# Fitting a nanobody to a strand and a helix of a UPF0102 protein

An exposed β-strand beside a helix poses a double chemical problem: a binder must match the strand's backbone hydrogen bonds while fitting its side chains against a partly polar, partly greasy helical surface. That was the site offered to a nanobody by the UPF0102 protein DCM51_00045 from an Actinomycetes bacterium. All structures and outcomes here were predicted by computation, and none was checked in the laboratory.

Target sequence: MVPTPSHLLLGRWGEDLAASQLAALGWTILARQWRCPQGEADLIARDVDTGDLVVCEVKTRSSTRFGSPLEAITPQRMRRLQCVAYEWMRRFGHHGPVRIDAMAIIAPHDGSAVTIEHRRGLQ

Starting nanobody, numbered sequentially rather than by an antibody scheme: EVQLVESGGGLVQPGGSLRLSCVGSGRFKGSNDVGWYRQAPGQEPEFLARIKRSGDIYYADSVKGRFTISRDLAKSTVYLQMDYLKPEDTAVYYCNAIDKEYDLGAWGQGTQVTVSS

Predicted structure:
Amino acid sequence: MVPTPSHLLLGRWGEDLAASQLAALGWTILARQWRCPQGEADLIARDVDTGDLVVCEVKTRSSTRFGSPLEAITPQRMRRLQCVAYEWMRRFGHHGPVRIDAMAIIAPHDGSAVTIEHRRGLQ
Amino acid sequence: EVQLVESGGGLVQPGGSLRLSCVGSGRFKGSNDVGWYRQAPGQEPEFLARIKRSGDIYYADSVKGRFTISRDLAKSTVYLQMDYLKPEDTAVYYCNAIDKEYDLGAWGQGTQVTVSS
Repeated sequence: MVPTPSHLLLGRWGEDLAASQLAALGWTILARQWRCPQGEADLIARDVDTGDLVVCEVKTRSSTRFGSPLEAITPQRMRRLQCVAYEWMRRFGHHGPVRIDAMAIIAPHDGSAVTIEHRRGLQ
Repeated sequence: EVQLVESGGGLVQPGGSLRLSCVGSGRFKGSNDVGWYRQAPGQEPEFLARIKRSGDIYYADSVKGRFTISRDLAKSTVYLQMDYLKPEDTAVYYCNAIDKEYDLGAWGQGTQVTVSS
């Protein structure tokens, strides 16, 4: 019987897949698990088509009962992510539009295919 | 329900060939952006090849000239032909499909390729 991956290992694996999906679109991955006094971002990237600096929140789930998993991001979390993005811009001299995206990863325990839904431009 | 299934892996001797298949169902039938990756234990996934919805094809330098990606739209299948296999090619091989219209991706469960004497 193959052991079920730990929750931590599943989360890191999910971030690897999310980064790979963005890279396949031609995006530049600028940072992973970036920490600053204002908080932490799962991924920071540049959208190749718009030039936006994107902070991408990655959420991994094992359930197929999702209508809209991205609605679970609280206003407090959104504000914190915006603060992280501005700290990135201040430290590295980036200017221009900032965007918050989310990626919902469904990784069922039964071994069926992993899917990744990408929602652009959260408010 | 499974949306993307890899097959064709197995044990092969150095210098041998294998053809992997990636079959899409549901939303991933038809002409999607499909890529092949491989992953050895403890490493990040390595990009190998991609066939775009437009038909454009891209290869990683590490496999250019040895691996060939192709598509059969009637069977909703993308193939990876792997020639002159080396022990270093031993890994789990995954296909990935991206539907840009819906910002949706999928990854199969993988197929093991082992190259050894």

At the start, the binder's Asp103, Gly105 and Trp107 paired backbone to backbone with the target's His118, Ile116 and Val114, respectively. The binder's Ile98, Lys100 and Trp107 lay against the helix. Each variant was built on the best design so far and compared with it.

## K100R/G105A

Both substitutions fell in the binder's CDR3, where Lys100 rested on target Leu25 and Gly105 paired with target Ile116. The calculation favored the variant, which became the best design so far. Arg100 only grazed target Ala24 and Leu25, while Ala105 kept the backbone bond and added packing against target Gln21. The methyl group may have filled a small space and steadied the strand, though this pair could not separate the two effects.

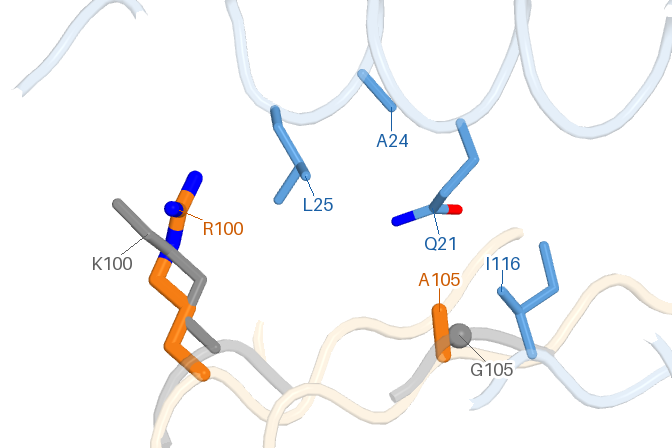
K100R/G105A near target Gln21, Ala24, Leu25 and Ile116, with old side chains gray, new ones orange and target residues blue. In every panel, a dashed line is a polar contact in that particular model; some don't hold up in repeat predictions, and the text doesn't count them.

## D103L/A106G

Binder Asp103, besides its backbone bond, packed against target His118 and Arg120 and formed a salt bridge with the latter; Ala106 brushed target Val114 and Thr115. This variant was strongly disfavored, and no reliable binding arrangement emerged. Leucine removed the charge and glycine probably loosened the backbone, so either could have been responsible.

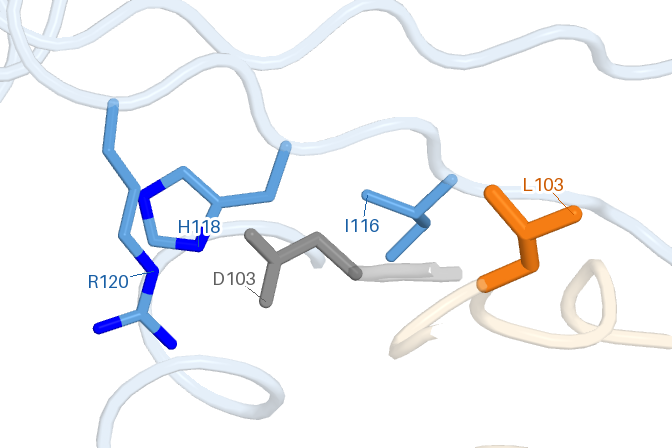
D103L laid onto the earlier design's pose, with target Ile116, His118 and Arg120.

## D103N

Here binder Asp103, the charged partner of target Arg120, became a neutral amide of similar size. The calculation had no real preference, and aspartate stayed. Asn103 kept only the backbone bond to target His118. The binder shifted: Ile98 left target Ala24, the Tyr102 backbone bonded to target Arg120, and Trp107 reached target Met1. These gains may have offset the lost salt bridge.

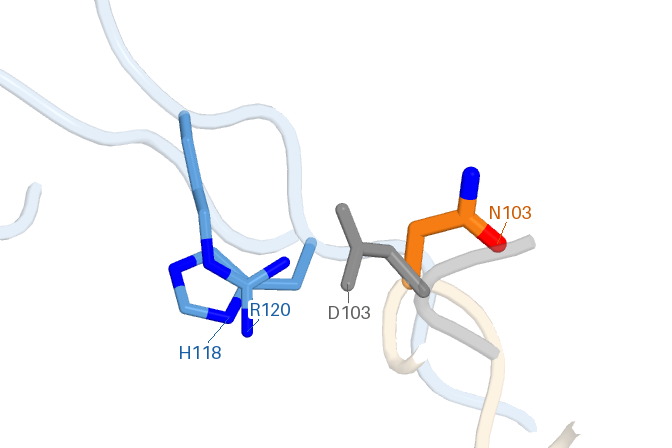
D103N beside target His118 and Arg120.

## R100Y/D103S

Tyrosine replaced binder Arg100, which skimmed target Ala24 and Leu25, and serine replaced Asp103, which engaged target His118 and Arg120. The pair was heavily disfavored by the calculation. The binder could not be placed with confidence, perhaps because serine offered the arginine too little or the aromatic ring fitted poorly.

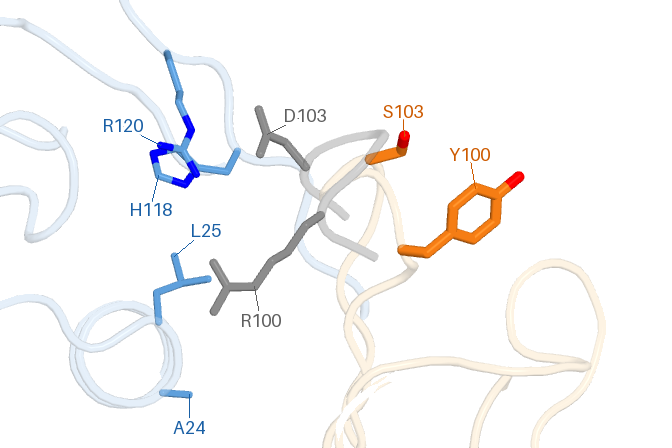
R100Y/D103S superimposed on the earlier pose, with target Ala24, Leu25, His118 and Arg120.

## L104G/A106P

Within the binder's pairing strand, Leu104 leaned on target Glu117, and Ala106 lightly touched target Val114 and Thr115. Replacing both was strongly disfavored and left no dependable complex. Glycine removes side-chain packing and proline restricts the backbone; both tend to suit β-strands poorly, so either may have disrupted the pairing.

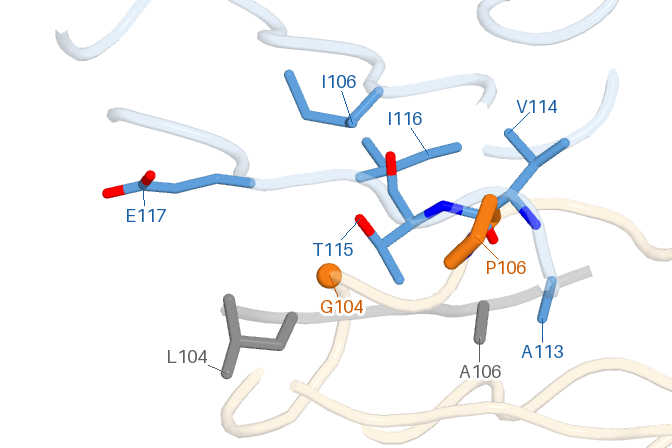
L104G/A106P laid onto the earlier pose, with target Ile106 and Ala113 through Glu117.

## A105P

Binder Ala105, which touched target Gln21 and paired with target Ile116, became proline. The calculation disfavored this sharply, finding no convincing placement. Proline has no amide hydrogen to donate, a likely liability where the backbone itself made the contact.

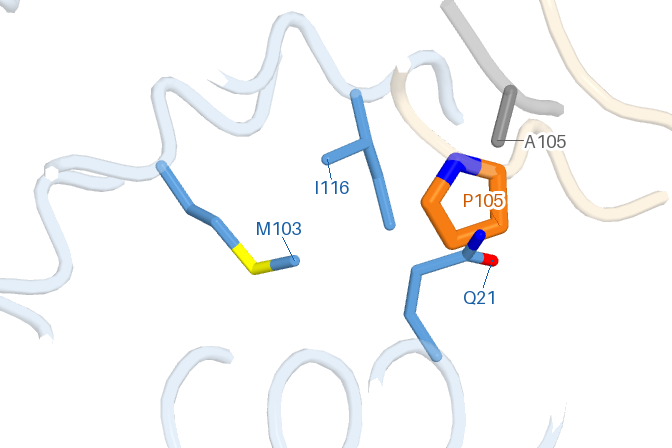
A105P overlaid on the earlier pose, with target Gln21, Met103 and Ile116.

## R100Y/D103G

Binder Arg100, at the fringe of target Ala24 and Leu25, again became tyrosine, while Asp103, opposite target His118 and Arg120, became glycine. This combination was strongly disfavored, with no trustworthy geometry. Losing the side chain at 103 was a plausible cause, but tyrosine was never tested alone and could have contributed.

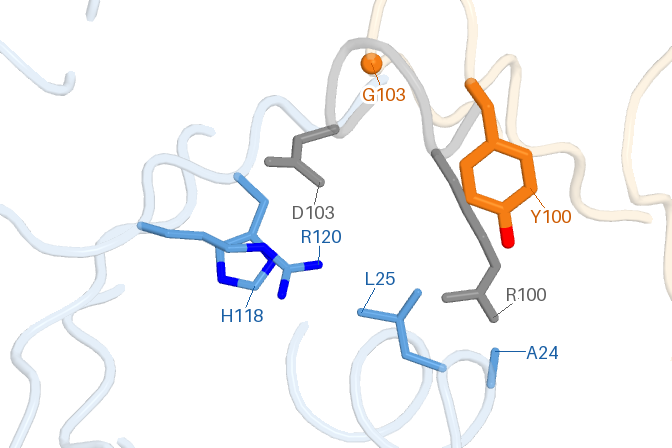
R100Y/D103G placed on the earlier pose, with target Ala24, Leu25, His118 and Arg120.

## Y58K

Tyr58, in the binder's CDR2, had no persistent contact with the target. Lysine there was favored by the calculation and joined K100R/G105A in the best design so far. Lys58 made no lasting contact either, but the binder shifted, bringing Tyr94 against target Met1 and restoring a starting hydrogen bond from Gln109 to the backbone of target Gly111. The effect appeared indirect, and the contacts did not explain how lysine caused it.

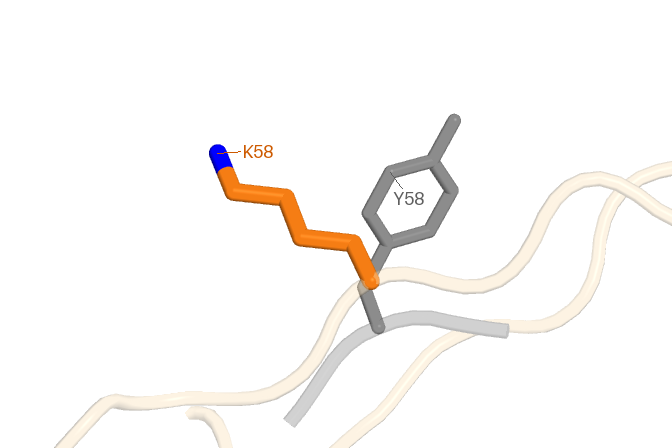
Y58K, with no target residue close enough to be drawn.

## I98M/A106N

In CDR3, binder Ile98 sat against target Ala24 and Leu25, while Ala106 scarcely met target Val114 and Thr115. The calculation strongly disfavored the double substitution. Met98 now packed against target Gln21 and Ala24, Asn106 hydrogen-bonded to target Thr115, and Trp107 gained target Ile116. However, position 98 lost target Leu25, and Gln109 lost its bond to target Gly111. The added contacts apparently did not make up for the altered fit.

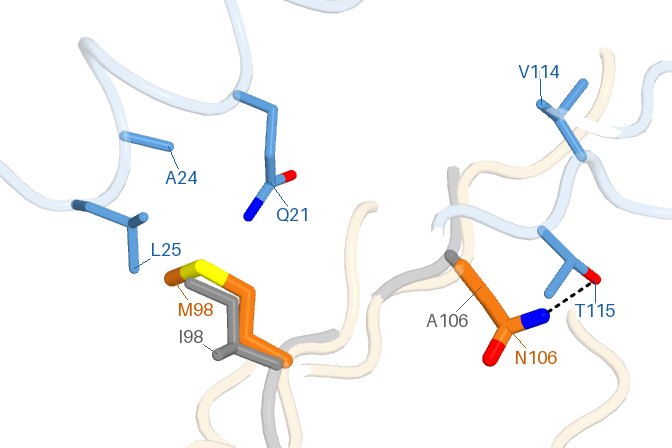
I98M/A106N with target Gln21, Ala24, Leu25, Val114 and Thr115.

## R100K/D103E

These substitutions preserved charge at binder Arg100, which grazed target Leu25, and Asp103, which bridged to target Arg120. The variant was disfavored. Lys100 found no steady partner, and Glu103 retained only the backbone bond to target His118. Binder Ile98 also lost target Ala24, and Gln109 lost target Gly111. Glutamate's extra methylene may have misplaced its charge, although its effect was not isolated.

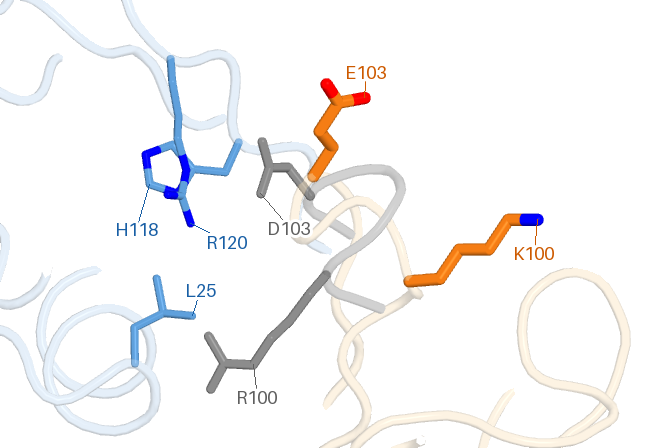
R100K/D103E near target Leu25, His118 and Arg120.

## A105V/A106S

Binder Ala105 paired with target Ile116, and Ala106 lay loosely beside target Val114 and Thr115. Changing them to valine and serine was heavily disfavored by the calculation. No reliable complex was predicted; branched valine may have crowded the space beside the helix, though serine could also have mattered.

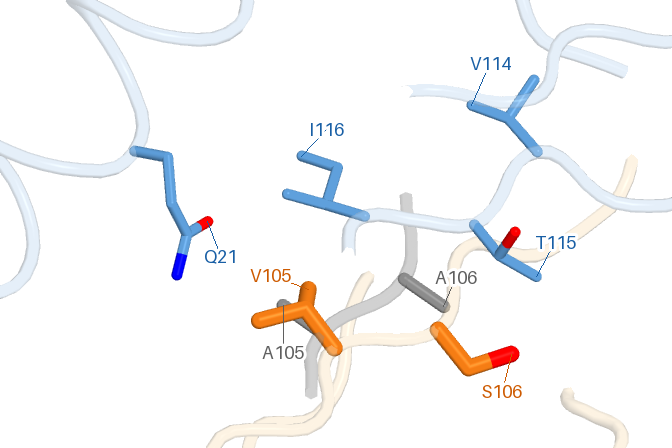
A105V/A106S with target Gln21, Val114, Thr115 and Ile116.

## R50H

Histidine replaced Arg50 in the binder's CDR2, which only brushed target Ala24. The variant was neither favored nor disfavored, so arginine remained. His50 had no stable target contact, suggesting that the original touch contributed little.

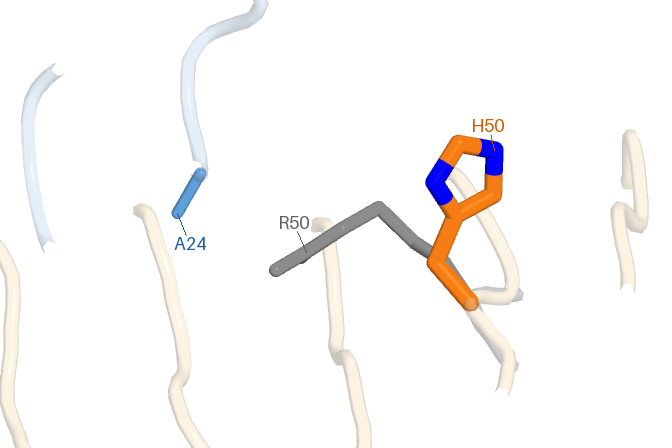
R50H near target Ala24.

## G55N

Also in CDR2, binder Gly55 made no sustained contact with the target. The calculation rated asparagine about equally, and it was not carried forward. Asn55 likewise found no partner, which probably explained the indifference.

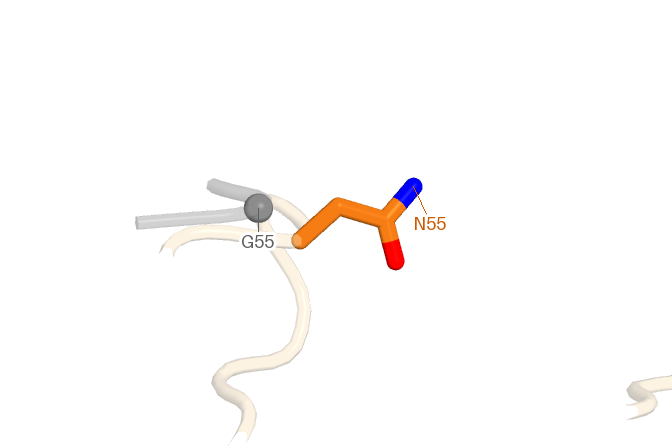
G55N, with no target residue near enough to show.

## A105M

Methionine put a long, flexible side chain on binder position 105, where alanine paired with target Ile116. This single substitution was strongly disfavored. The binder had no credible placement, suggesting that even flexible bulk could not fit while the backbones stayed paired.

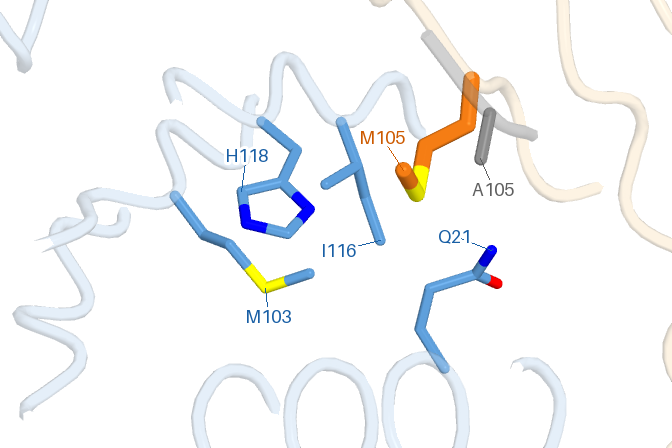
A105M among target Gln21, Met103, Ile116 and His118.

## D103Q

Binder Asp103, lying against target His118 and Arg120, became glutamine. The calculation disfavored it. Gln103 preserved the backbone bond but lost the packing and salt bridge, while binder Tyr94 and Ile98 parted from target Met1 and Ala24, respectively. Since neutral asparagine had been tolerated in an earlier design, side-chain length seemed to matter here, perhaps more than charge.

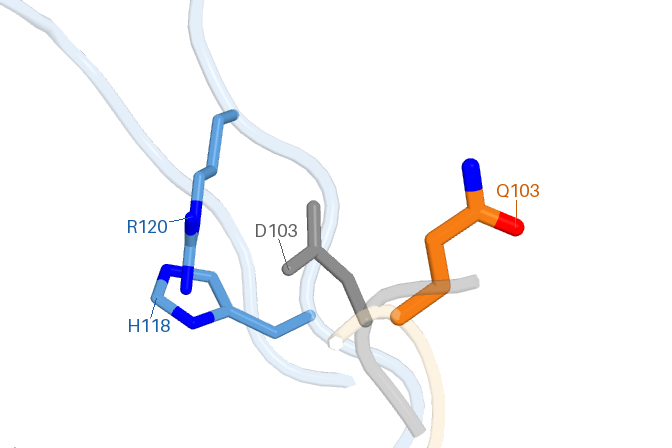
D103Q beside target His118 and Arg120.

## A105G

This substitution returned binder Ala105, the backbone partner of target Ile116, to glycine. The reversal was disfavored. The backbone bond survived, but the binder moved, losing contacts from Tyr94, Asn96 and Ile98 to target Met1, Gln21 and Ala24, respectively. Its Tyr37 met target Ser20 and its Pro45 met target Asp16, whose negative charge now lay near binder Glu44. Alanine thus helped in its own right, probably by steadying the binder's orientation.

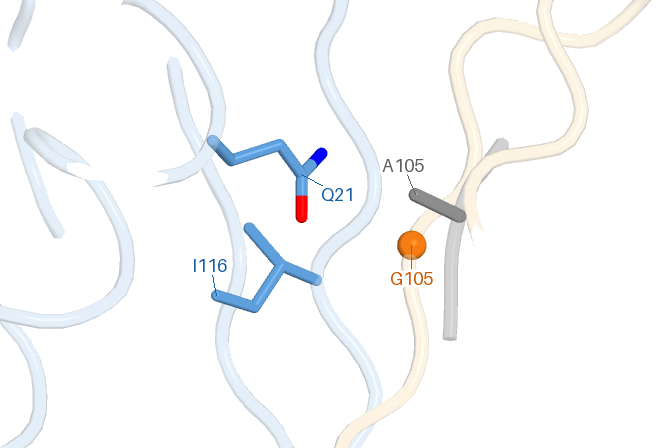
A105G with target Gln21 and Ile116.

## D103S/A105W

Two pairing residues of the binder changed together: Asp103, opposite target His118 and Arg120, and Ala105, opposite target Ile116. The calculation disfavored the result by a wide margin and gave no dependable structure. Tryptophan probably overfilled the site, while serine gave up the charge.

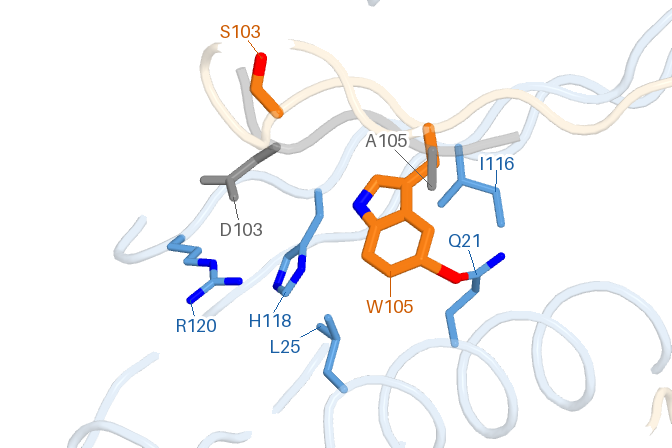
D103S/A105W with target Gln21, Leu25, Ile116, His118 and Arg120.

## R50N/A105W

Asparagine replaced binder Arg50, in glancing contact with target Ala24, and tryptophan replaced Ala105, paired with target Ile116. The variant was strongly disfavored, and its placement was uncertain. Position 50 had tolerated histidine, so bulk at 105 was the likelier cause.

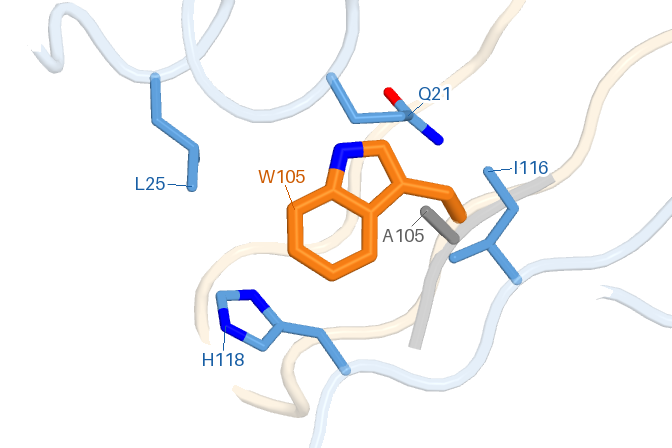
A105W near target Gln21, Leu25, Ile116 and His118.

## R50P

Binder Arg50, which just reached target Ala24, became proline. This was disfavored by the calculation. Pro50 made no steady contact; binder Phe47 gained target Ala24, while Tyr94 lost target Met1. Histidine had given up the same light contact without penalty, so proline more likely disturbed the nanobody's own backbone.

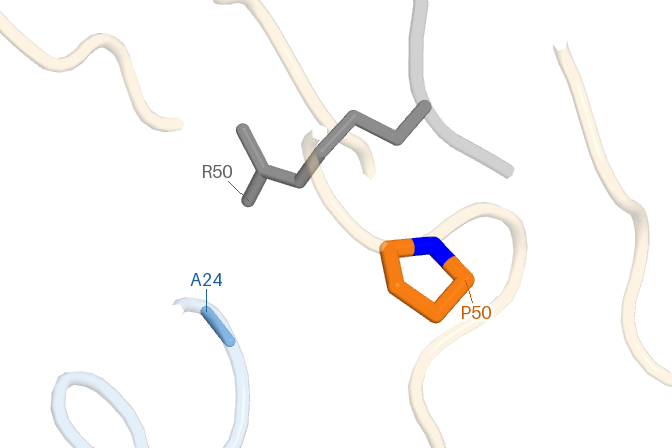
R50P near target Ala24, with the old binder laid onto the new pose.

## Y58K/K100R/G105A and what the target wanted

The best design overall carried Y58K/K100R/G105A. The calculation strongly favored it over the start, although its interface was predicted with only moderate confidence.

Final sequence: EVQLVESGGGLVQPGGSLRLSCVGSGRFKGSNDVGWYRQAPGQEPEFLARIKRSGDIKYADSVKGRFTISRDLAKSTVYLQMDYLKPEDTAVYYCNAIDREYDLAAWGQGTQVTVSS

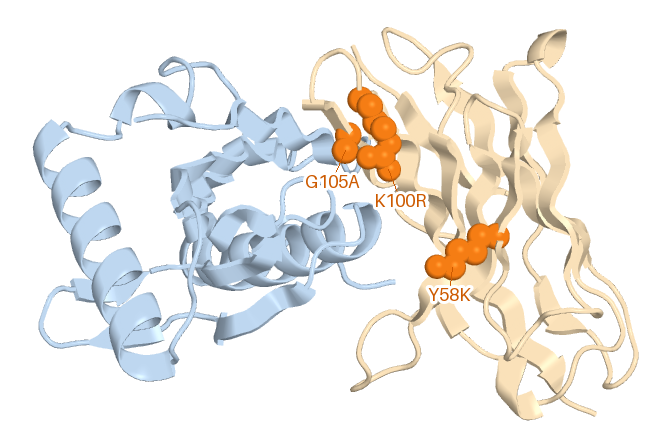
The final complex, with the target pale blue, the binder pale orange and the side chains changed by Y58K/K100R/G105A as orange spheres.

The predictions favored a binder that extended the target's sheet, with positions 103, 105 and 107 pairing to target His118, Ile116 and Val114. Position 103 suited a short polar side chain: aspartate bridged to target Arg120, and asparagine did about as well. Position 105 suited alanine, between flexible glycine and anything bulkier. Lysine was favored over tyrosine at 58, apparently indirectly.

Around that strand, the favored design kept hydrophobic Ile98 on target Ala24 and Leu25, Leu104 on target Glu117, and Trp107 on target Leu17 and Ser20. Its Asn96 bonded to target Gln21, and its Gln109 to the backbone of target Gly111 and Ser112. None of these binder residues was varied alone, so their individual importance remained an inference.

The predictions argued against bulk at 105, longer side chains at 103, and proline at 50 or 105. They also disfavored every variant that put glycine or proline into the pairing strand.